Mutating a minibinder against an ASCH domain protein

The target is an ASCH domain-containing protein from Oenococcus sicerae.

Target sequence: MQEKIIEQFWQRAKKAAEIVSDAGYQSCFAFGDDDILADELGQLVASGVKTATASGYESYAIQHEPLPATGGFDIVLGSQRPLAVISNELVSVVKFADVDAQQAYLEGEGDRSLAYWRQVHEAFFKEDFKADGLTFSYDSDIVLERFRLVYAEGHR

Starting binder: MKLLPAANQVRAIIKLSEKIIERSKEIGDKESEEEAKKRLEELEKLQKKLIETPDKEEIEKEAEKLREEVREILEKVAEKMGVSETEVAR

Co-folded model of the target and the binder:
């Protein structure tokens, strides 16, 4: 995705959301692990349904990335364009086994149940942890983010 | 369901390449199947670089080049199947 498209989107977002003109964003990413999920989950964010996400904790140090933080802004990408700006209100680290039904509901996937969340996230994290040279288990540390929607263009 | 940014770029192209391989087998397109397998091998090596180097710009640049190469294969397979690129990837 062209850097110019992302920058122009960020400028529109700052104007619409009355964010100071010299503010930056802390990260720019797509949800999921493929283009279909990037669009589906990004649209859930843009519509206000999805207000949380989960990622592997150890991946941040292994891949040399900073942990997500509160008080900043992130750009959510679809497969072809930016869709939304979000801002984290809560960041926590829990064991996978301790992710609760409230988190699953806020993530907005499928029927929003904990059972569905566990099923899809087991498959997701097994691949993710394997790519980092790790073995996923229910005792694995997971970063939870809960965020508010600041600006959206992903509406169709 | 979130991967780190560079990891997401690489994984999304891996998933697309795997789908192209599947569709190429279904239609008997051995040339596209082999081309996609070669790109997948390159992507798997790039995926390992995510933990070997902090240089995200180099990884992201290489991922973008591989994405364009994989999209060229996707276009050929979609044309042979008579469907959209989105349908091939589904």
């Amino acid at each position: 995705m062209q850097e110019k498209i992302i920058e122009q989107f960020w400028q529109r977002a700052k104007k619409a959301a009355e964010i100071v003109s010299d503010a930056g964003y802390q990260s720019c990413f797509a949800f999921g692990d493929d283009d279909i999920l990037a669009d589906e989950l990004g649209q859930l964010v843009a519509s206000g349904v999805k207000t949380a996400t989960a990622s592997g904790y150890e991946s941040y140090a292994i891949q040399h990335e900073p942990l997500p933080a509160t008080g900043g802004f992130d750009i959510v990408l679809g497969s072809q364009r930016p869709l939304a700006v979000i801002s984290n209100e809560l960041v926590s680290v829990v064991k996978f086994a301790d992710v609760d039904a409230q988190q699953a509901y806020l993530e907005g996937e499928g029927d929003r149940s904990l059972a569905y969340w566990r099923q899809v996230h087991e498959a997701f994290f097994k691949e993710d942890f394997k790519a980092d040279g790790l073995t996923f288990s229910y005792d694995s540390d997971i970063v939870l983010e809960r965020f508010r929607l600041v600006y959206a263009e992903g509406h169709r | 369901m979130k991967l780190l940014p560079a990891a997401n770029q690489v994984r999304a192209i891996i998933k697309l390449s795997e789908k192209i391989i599947e569709r190429s087998k279904e239609i008997g397109d051995k040339e596209s199947e082999e081309e996609a397998k070669k790109r997948l091998e390159e992507l798997e090596k790039l995926q390992k670089k995510l933990i070997e180097t902090p240089d995200k710009e180099e990884i992201e640049k290489e991922a973008e080049k591989l994405r364009e190469e994989v999209r060229e294969i996707l276009e050929k397979v979609a044309e042979k199947m008579g469907v959209s690129e989105t349908e091939v990837a589904r």

All structures and effects on binding here come from calculation, not experiment.

Round 1 makes A12M and R71Y. Binder Ala12, in helix 1, rests on target Asp34, while Arg71, in helix 3, only grazes target Asp35 and Gln80. The pair is predicted to strengthen binding and becomes the running best. Met12 stretches across target Ala30, Asp33, Asp34, Asp35 and Ala38, and Tyr71 hydrogen-bonds to Asp35 and Gln80. Both plausibly help, one by covering more surface and the other by supplying polar partners.

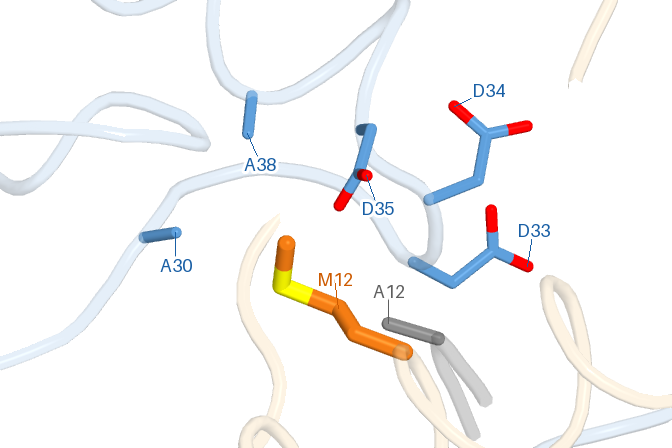
A12M beside target Ala30, Asp33, Asp34, Asp35 and Ala38, with the old side chain gray, the new one orange and target residues blue. The close-ups each come from a single predicted structure, whose polar contacts are dashed; the description keeps to bonds found in a majority of the models.

Round 2 tries L4S, T53S and K56E. Binder Leu4, in the N-terminal loop, lies against target Ser59, Tyr60, Gln63 and Glu65. Thr53 brushes target His64, and Lys56 hydrogen-bonds to the Gln63 backbone and contacts Glu65. Predicted binding is greatly reduced. Ser4 hydrogen-bonds to Ser59 but no longer reaches Gln63 or Glu65, and Glu56 puts negative charge beside Glu65. Lost packing and repulsion are both likely causes.

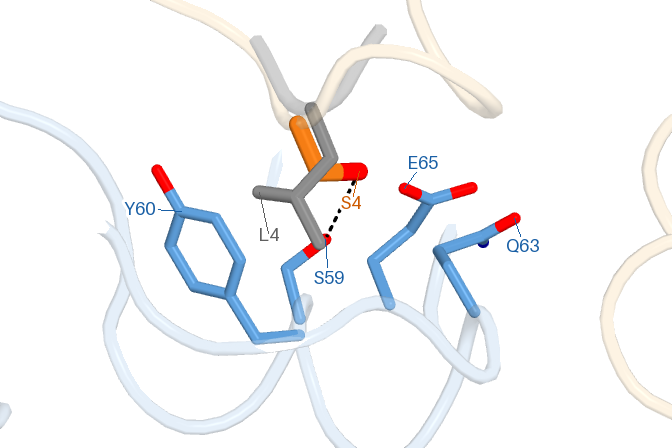
L4S with target Ser59, Tyr60, Gln63 and Glu65.

Round 3 combines N8F, R11Y and R90I. In binder helix 1, Asn8 hydrogen-bonds to the backbone of target Ala30 and Gly32, and Arg11 forms a salt bridge with target Glu127. The C-terminal Arg90 skims target Ile36. The calculation strongly disfavors this variant and cannot place it reliably. Replacing two polar anchors with bulky rings may be responsible, but there are no trustworthy contacts to check.

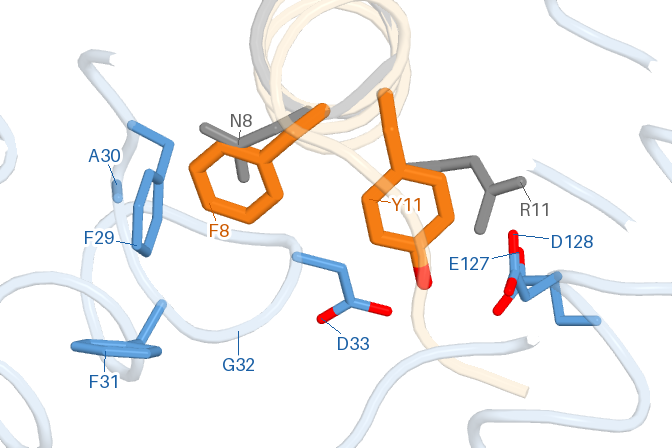
N8F and R11Y laid onto the earlier design's pose, near target Phe29 to Asp33, Glu127 and Asp128.

Round 4 tests A6L and K56Y. Binder Ala6 sits at the edge of target Glu65, and Lys56 contacts Glu65 and the Gln63 backbone. The mutations are predicted to weaken binding sharply. Leu6 finds no steady partner, while Tyr56 keeps the backbone bond but lies against Gln63 and His64 instead of Glu65. As in round 2, removing positive charge near that glutamate may contribute.

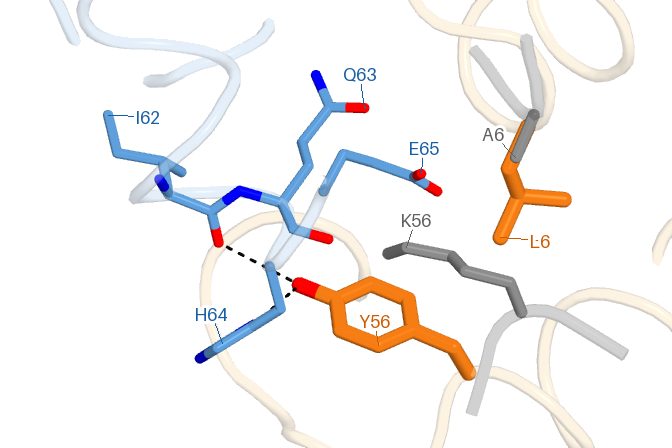
K56Y and A6L with target Ile62, Gln63, His64 and Glu65.

Round 5 brings L4P, Q9L and L50V. Binder Leu4 covers target Ser59, Tyr60, Gln63 and Glu65, Gln9 has no lasting target contact, and Leu50 in helix 2 lightly touches target Ile62 to His64. Predicted binding is improved, and all three join the running best. Pro4 keeps leucine's partners, Val50 settles on Gln63, and Leu9 stays off the interface. The contacts explain little, though proline may stiffen the loop in a useful shape.

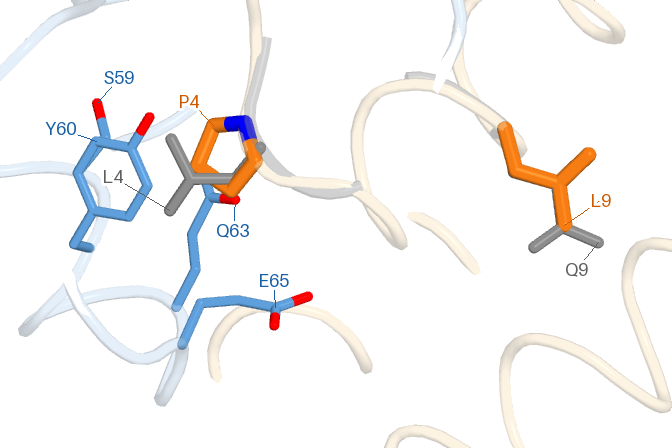
L4P and Q9L with target Ser59, Tyr60, Gln63 and Glu65.

Round 6 pairs M1F with R11Y. Binder Met1 nestles among target Gly32, Val120, His121 and Phe124, with backbone hydrogen bonds to Gly32, Thr53 and His121. Arg11 pairs with target Glu127. This combination is heavily disfavored by the calculation. Phe1 also reaches Asp33 and Leu37, but its backbone bonds to Thr53 and His121 are gone, and Tyr11 loses the salt bridge. Either loss could matter.

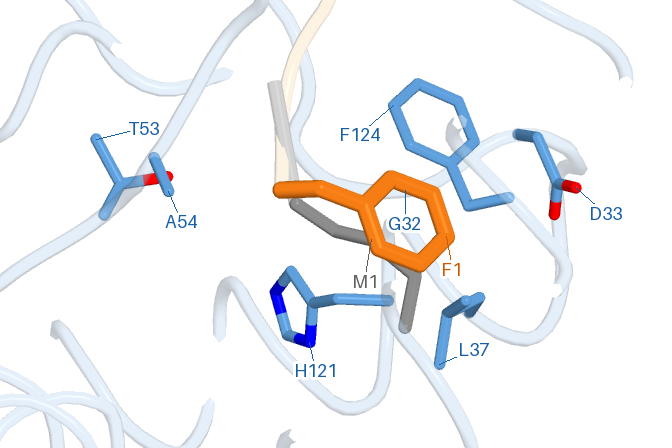
M1F, made alongside R11Y, with target Gly32, Asp33, Leu37, Thr53, Ala54, His121 and Phe124.

Round 7 makes M1F alone, replacing the same tucked-in methionine. Predicted binding is reduced, though less severely. Despite a new backbone bond to target Glu109, Phe1 again lacks those to Thr53 and His121. Binder Lys2 slips off target Ser55, and Arg11 loses its salt bridge. The rigid ring probably fits less well than flexible methionine, and the larger drop in round 6 suggests R11Y carries its own cost.

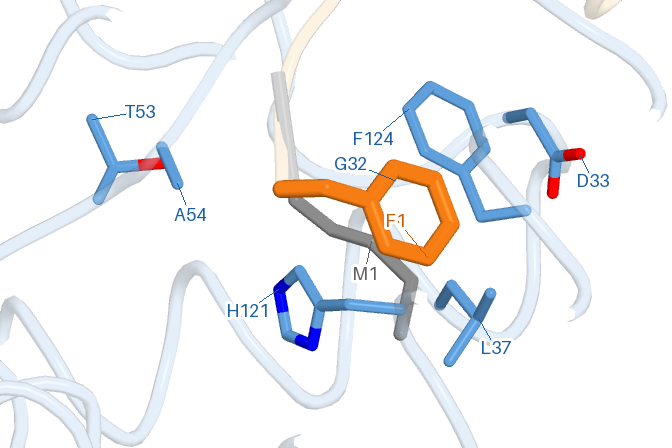
M1F alone with target Gly32, Asp33, Leu37, Thr53, Ala54, His121 and Phe124.

Round 8 introduces K2R and K15R. Binder Lys2 lies along target Phe29, Thr53 and Ser55, pairs backbones with Ala54 and forms a salt bridge with Glu145. Lys15 bridges to target Asp33 and Glu127. Predicted binding is essentially unchanged, so the lysines stay. Both arginines preserve those salt bridges, which probably explains the tolerance. Arg2 adds a hydrogen bond to target Tyr60, but binder Arg11 loses its bridge to Glu127.

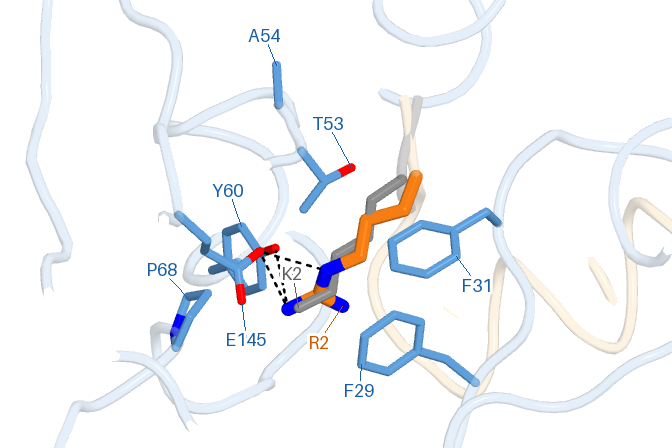
K2R with target Phe29, Phe31, Thr53, Ala54, Tyr60, Pro68 and Glu145.

Round 9 tries P4L, A7Q and E75K. Binder Pro4 sits on target Ser59, Tyr60, Gln63 and Glu65, Ala7 grazes Gln63, and Glu75 has no steady partner on the target. The set is predicted to weaken binding. Leu4 touches the same residues as proline, Gln7 makes only glancing contact, and Lys75 makes none that lasts. This fits a preference for proline at position 4, though neither this round nor round 5 isolates it.

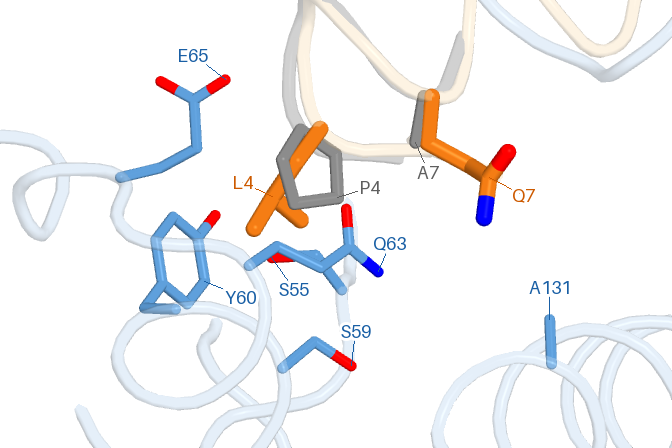
P4L and A7Q with target Ser55, Ser59, Tyr60, Gln63, Glu65 and Ala131.

Round 10 makes Y71F, removing the hydroxyl from the binder tyrosine that hydrogen-bonds to target Asp35 and Gln80. The calculation disfavors it. Phe71 still leans on Gln80 but forms neither bond. Since this is the only mutation, it is good evidence that the hydroxyl matters and a ring alone does less.

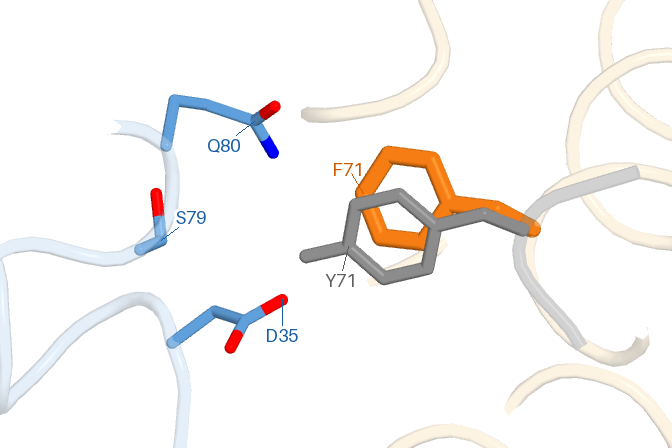
Y71F with target Asp35, Ser79 and Gln80.

Round 11 tests A89K in binder helix 4, where alanine only just reaches target Ile36. The mutation is predicted to strengthen binding and enters the running best. Lys89 lies along Asp35 and Ile36 and forms a salt bridge with Asp35. Its long aliphatic stem and positive tip seem well matched to a hydrophobic residue beside an acid.

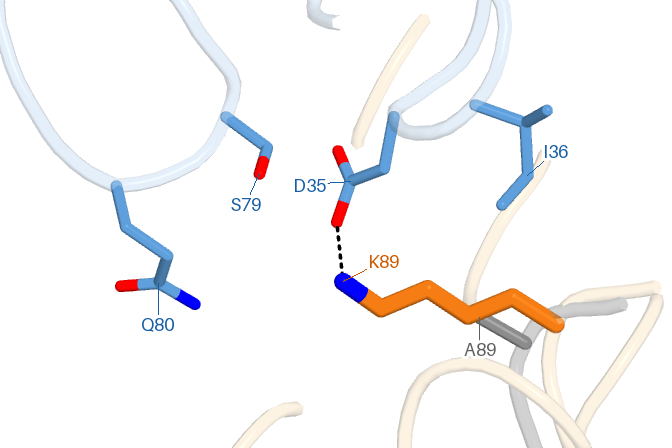
A89K with target Asp35, Ile36, Ser79 and Gln80.

Round 12 combines M12H and I51E. Binder Met12 spans target Ala30, Asp33 to Asp35 and Ala38, while Ile51 in helix 2 rests on target Ile62 and Asp132. Predicted binding is reduced. His12 hydrogen-bonds to the Gly32 backbone but gives up Ala30, Asp35 and Ala38. Glu51 leaves Ile62 and brings like charge near Asp132. Both sacrifice nonpolar packing, a plausible cause along with the repulsion.

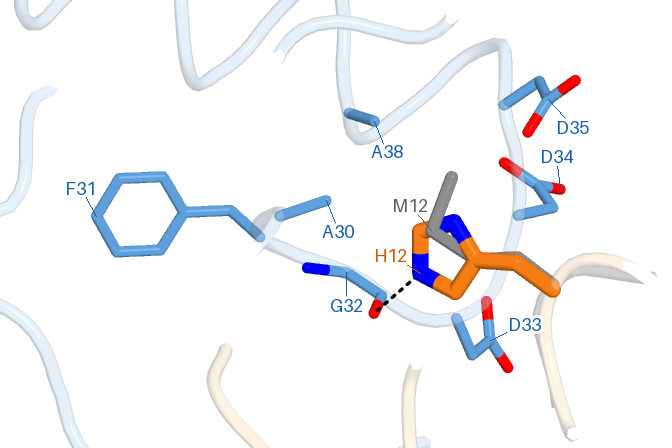
M12H with target Ala30 to Asp35 and Ala38.

Round 13 makes K2H, replacing the binder lysine that pairs with target Glu145 and the Ala54 backbone. Predicted binding stays about the same, and Lys2 is retained. His2 keeps the backbone pairing and hydrogen-bonds to target Thr53, Tyr60 and Glu145. Hydrogen bonds apparently can stand in for the salt bridge here.

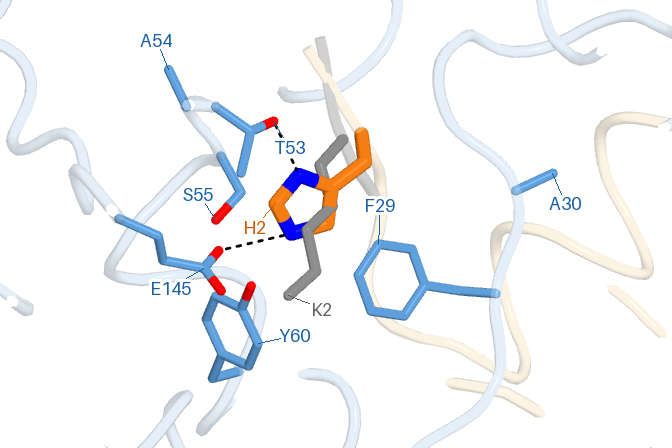
K2H with target Phe29, Ala30, Thr53, Ala54, Ser55, Tyr60 and Glu145.

Round 14 brings P5S, A7E and R90W. Binder Pro5, at the start of helix 1, contacts target Glu65, while Ala7 and Arg90 brush target Gln63 and Ile36, respectively. The calculation strongly disfavors the variant and finds no dependable bound arrangement. A looser helix start or extra negative charge against an acidic surface could be involved, but the cause is unresolved.

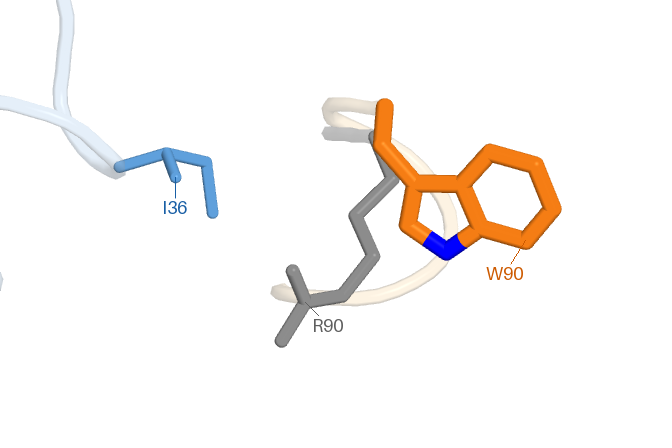
R90W laid onto the earlier design's pose, beside target Ile36.

Round 15 tries A6Y and N8M. Binder Ala6 makes a backbone hydrogen bond to target Glu65, and Asn8 bonds to the backbone of target Ala30 and Gly32. Predicted binding falls steeply. Tyr6 lies against Glu65 and Met8 against Phe29 and Ala30, but those hydrogen bonds vanish, and binder Lys56 loses contact with Glu65. The added bulk seems a poor substitute for well-placed polar bonds.

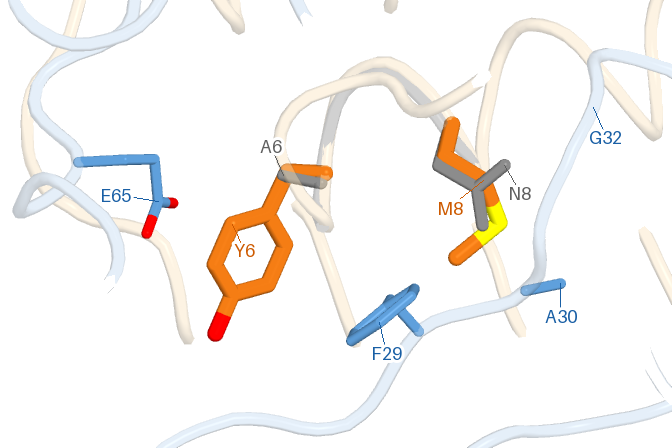
N8M and A6Y with target Phe29, Ala30, Gly32 and Glu65.

The overall best is the round 11 design, carrying L4P, Q9L, A12M, L50V, R71Y and A89K. Its predicted binding is far better than that of the start, and its interface is modelled with confidence.

Final binder: MKLPPAANLVRMIIKLSEKIIERSKEIGDKESEEEAKKRLEELEKLQKKVIETPDKEEIEKEAEKLREEVYEILEKVAEKMGVSETEVKR

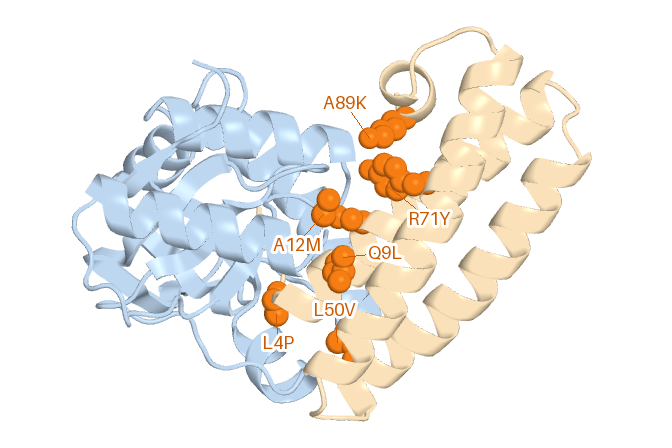
The whole final complex, with the target pale blue, the binder pale orange and side chains that differ from the start as orange spheres.

The predictions favor a binder whose N-terminus lies snugly against the target. That means flexible Met1 against target Val120, His121 and Phe124, and a residue at position 2 that can bond to Glu145, with lysine, arginine and histidine all tolerated. Binder Tyr71 should keep its hydroxyl for target Asp35 and Gln80, and Lys89 adds a favorable charge beside Asp35.

Mostly from combined mutations, the predictions also favor binder Pro4, a small Ala6, Asn8 for the target backbone, and nonpolar Met12 and Ile51. Positive side chains at binder positions 11, 15 and 56 suit target Asp33, Glu127 and Glu65. They argue against acids near target Glu65 or Asp132, phenylalanine at binder position 1, and bulky replacements that give up hydrogen bonds or salt bridges.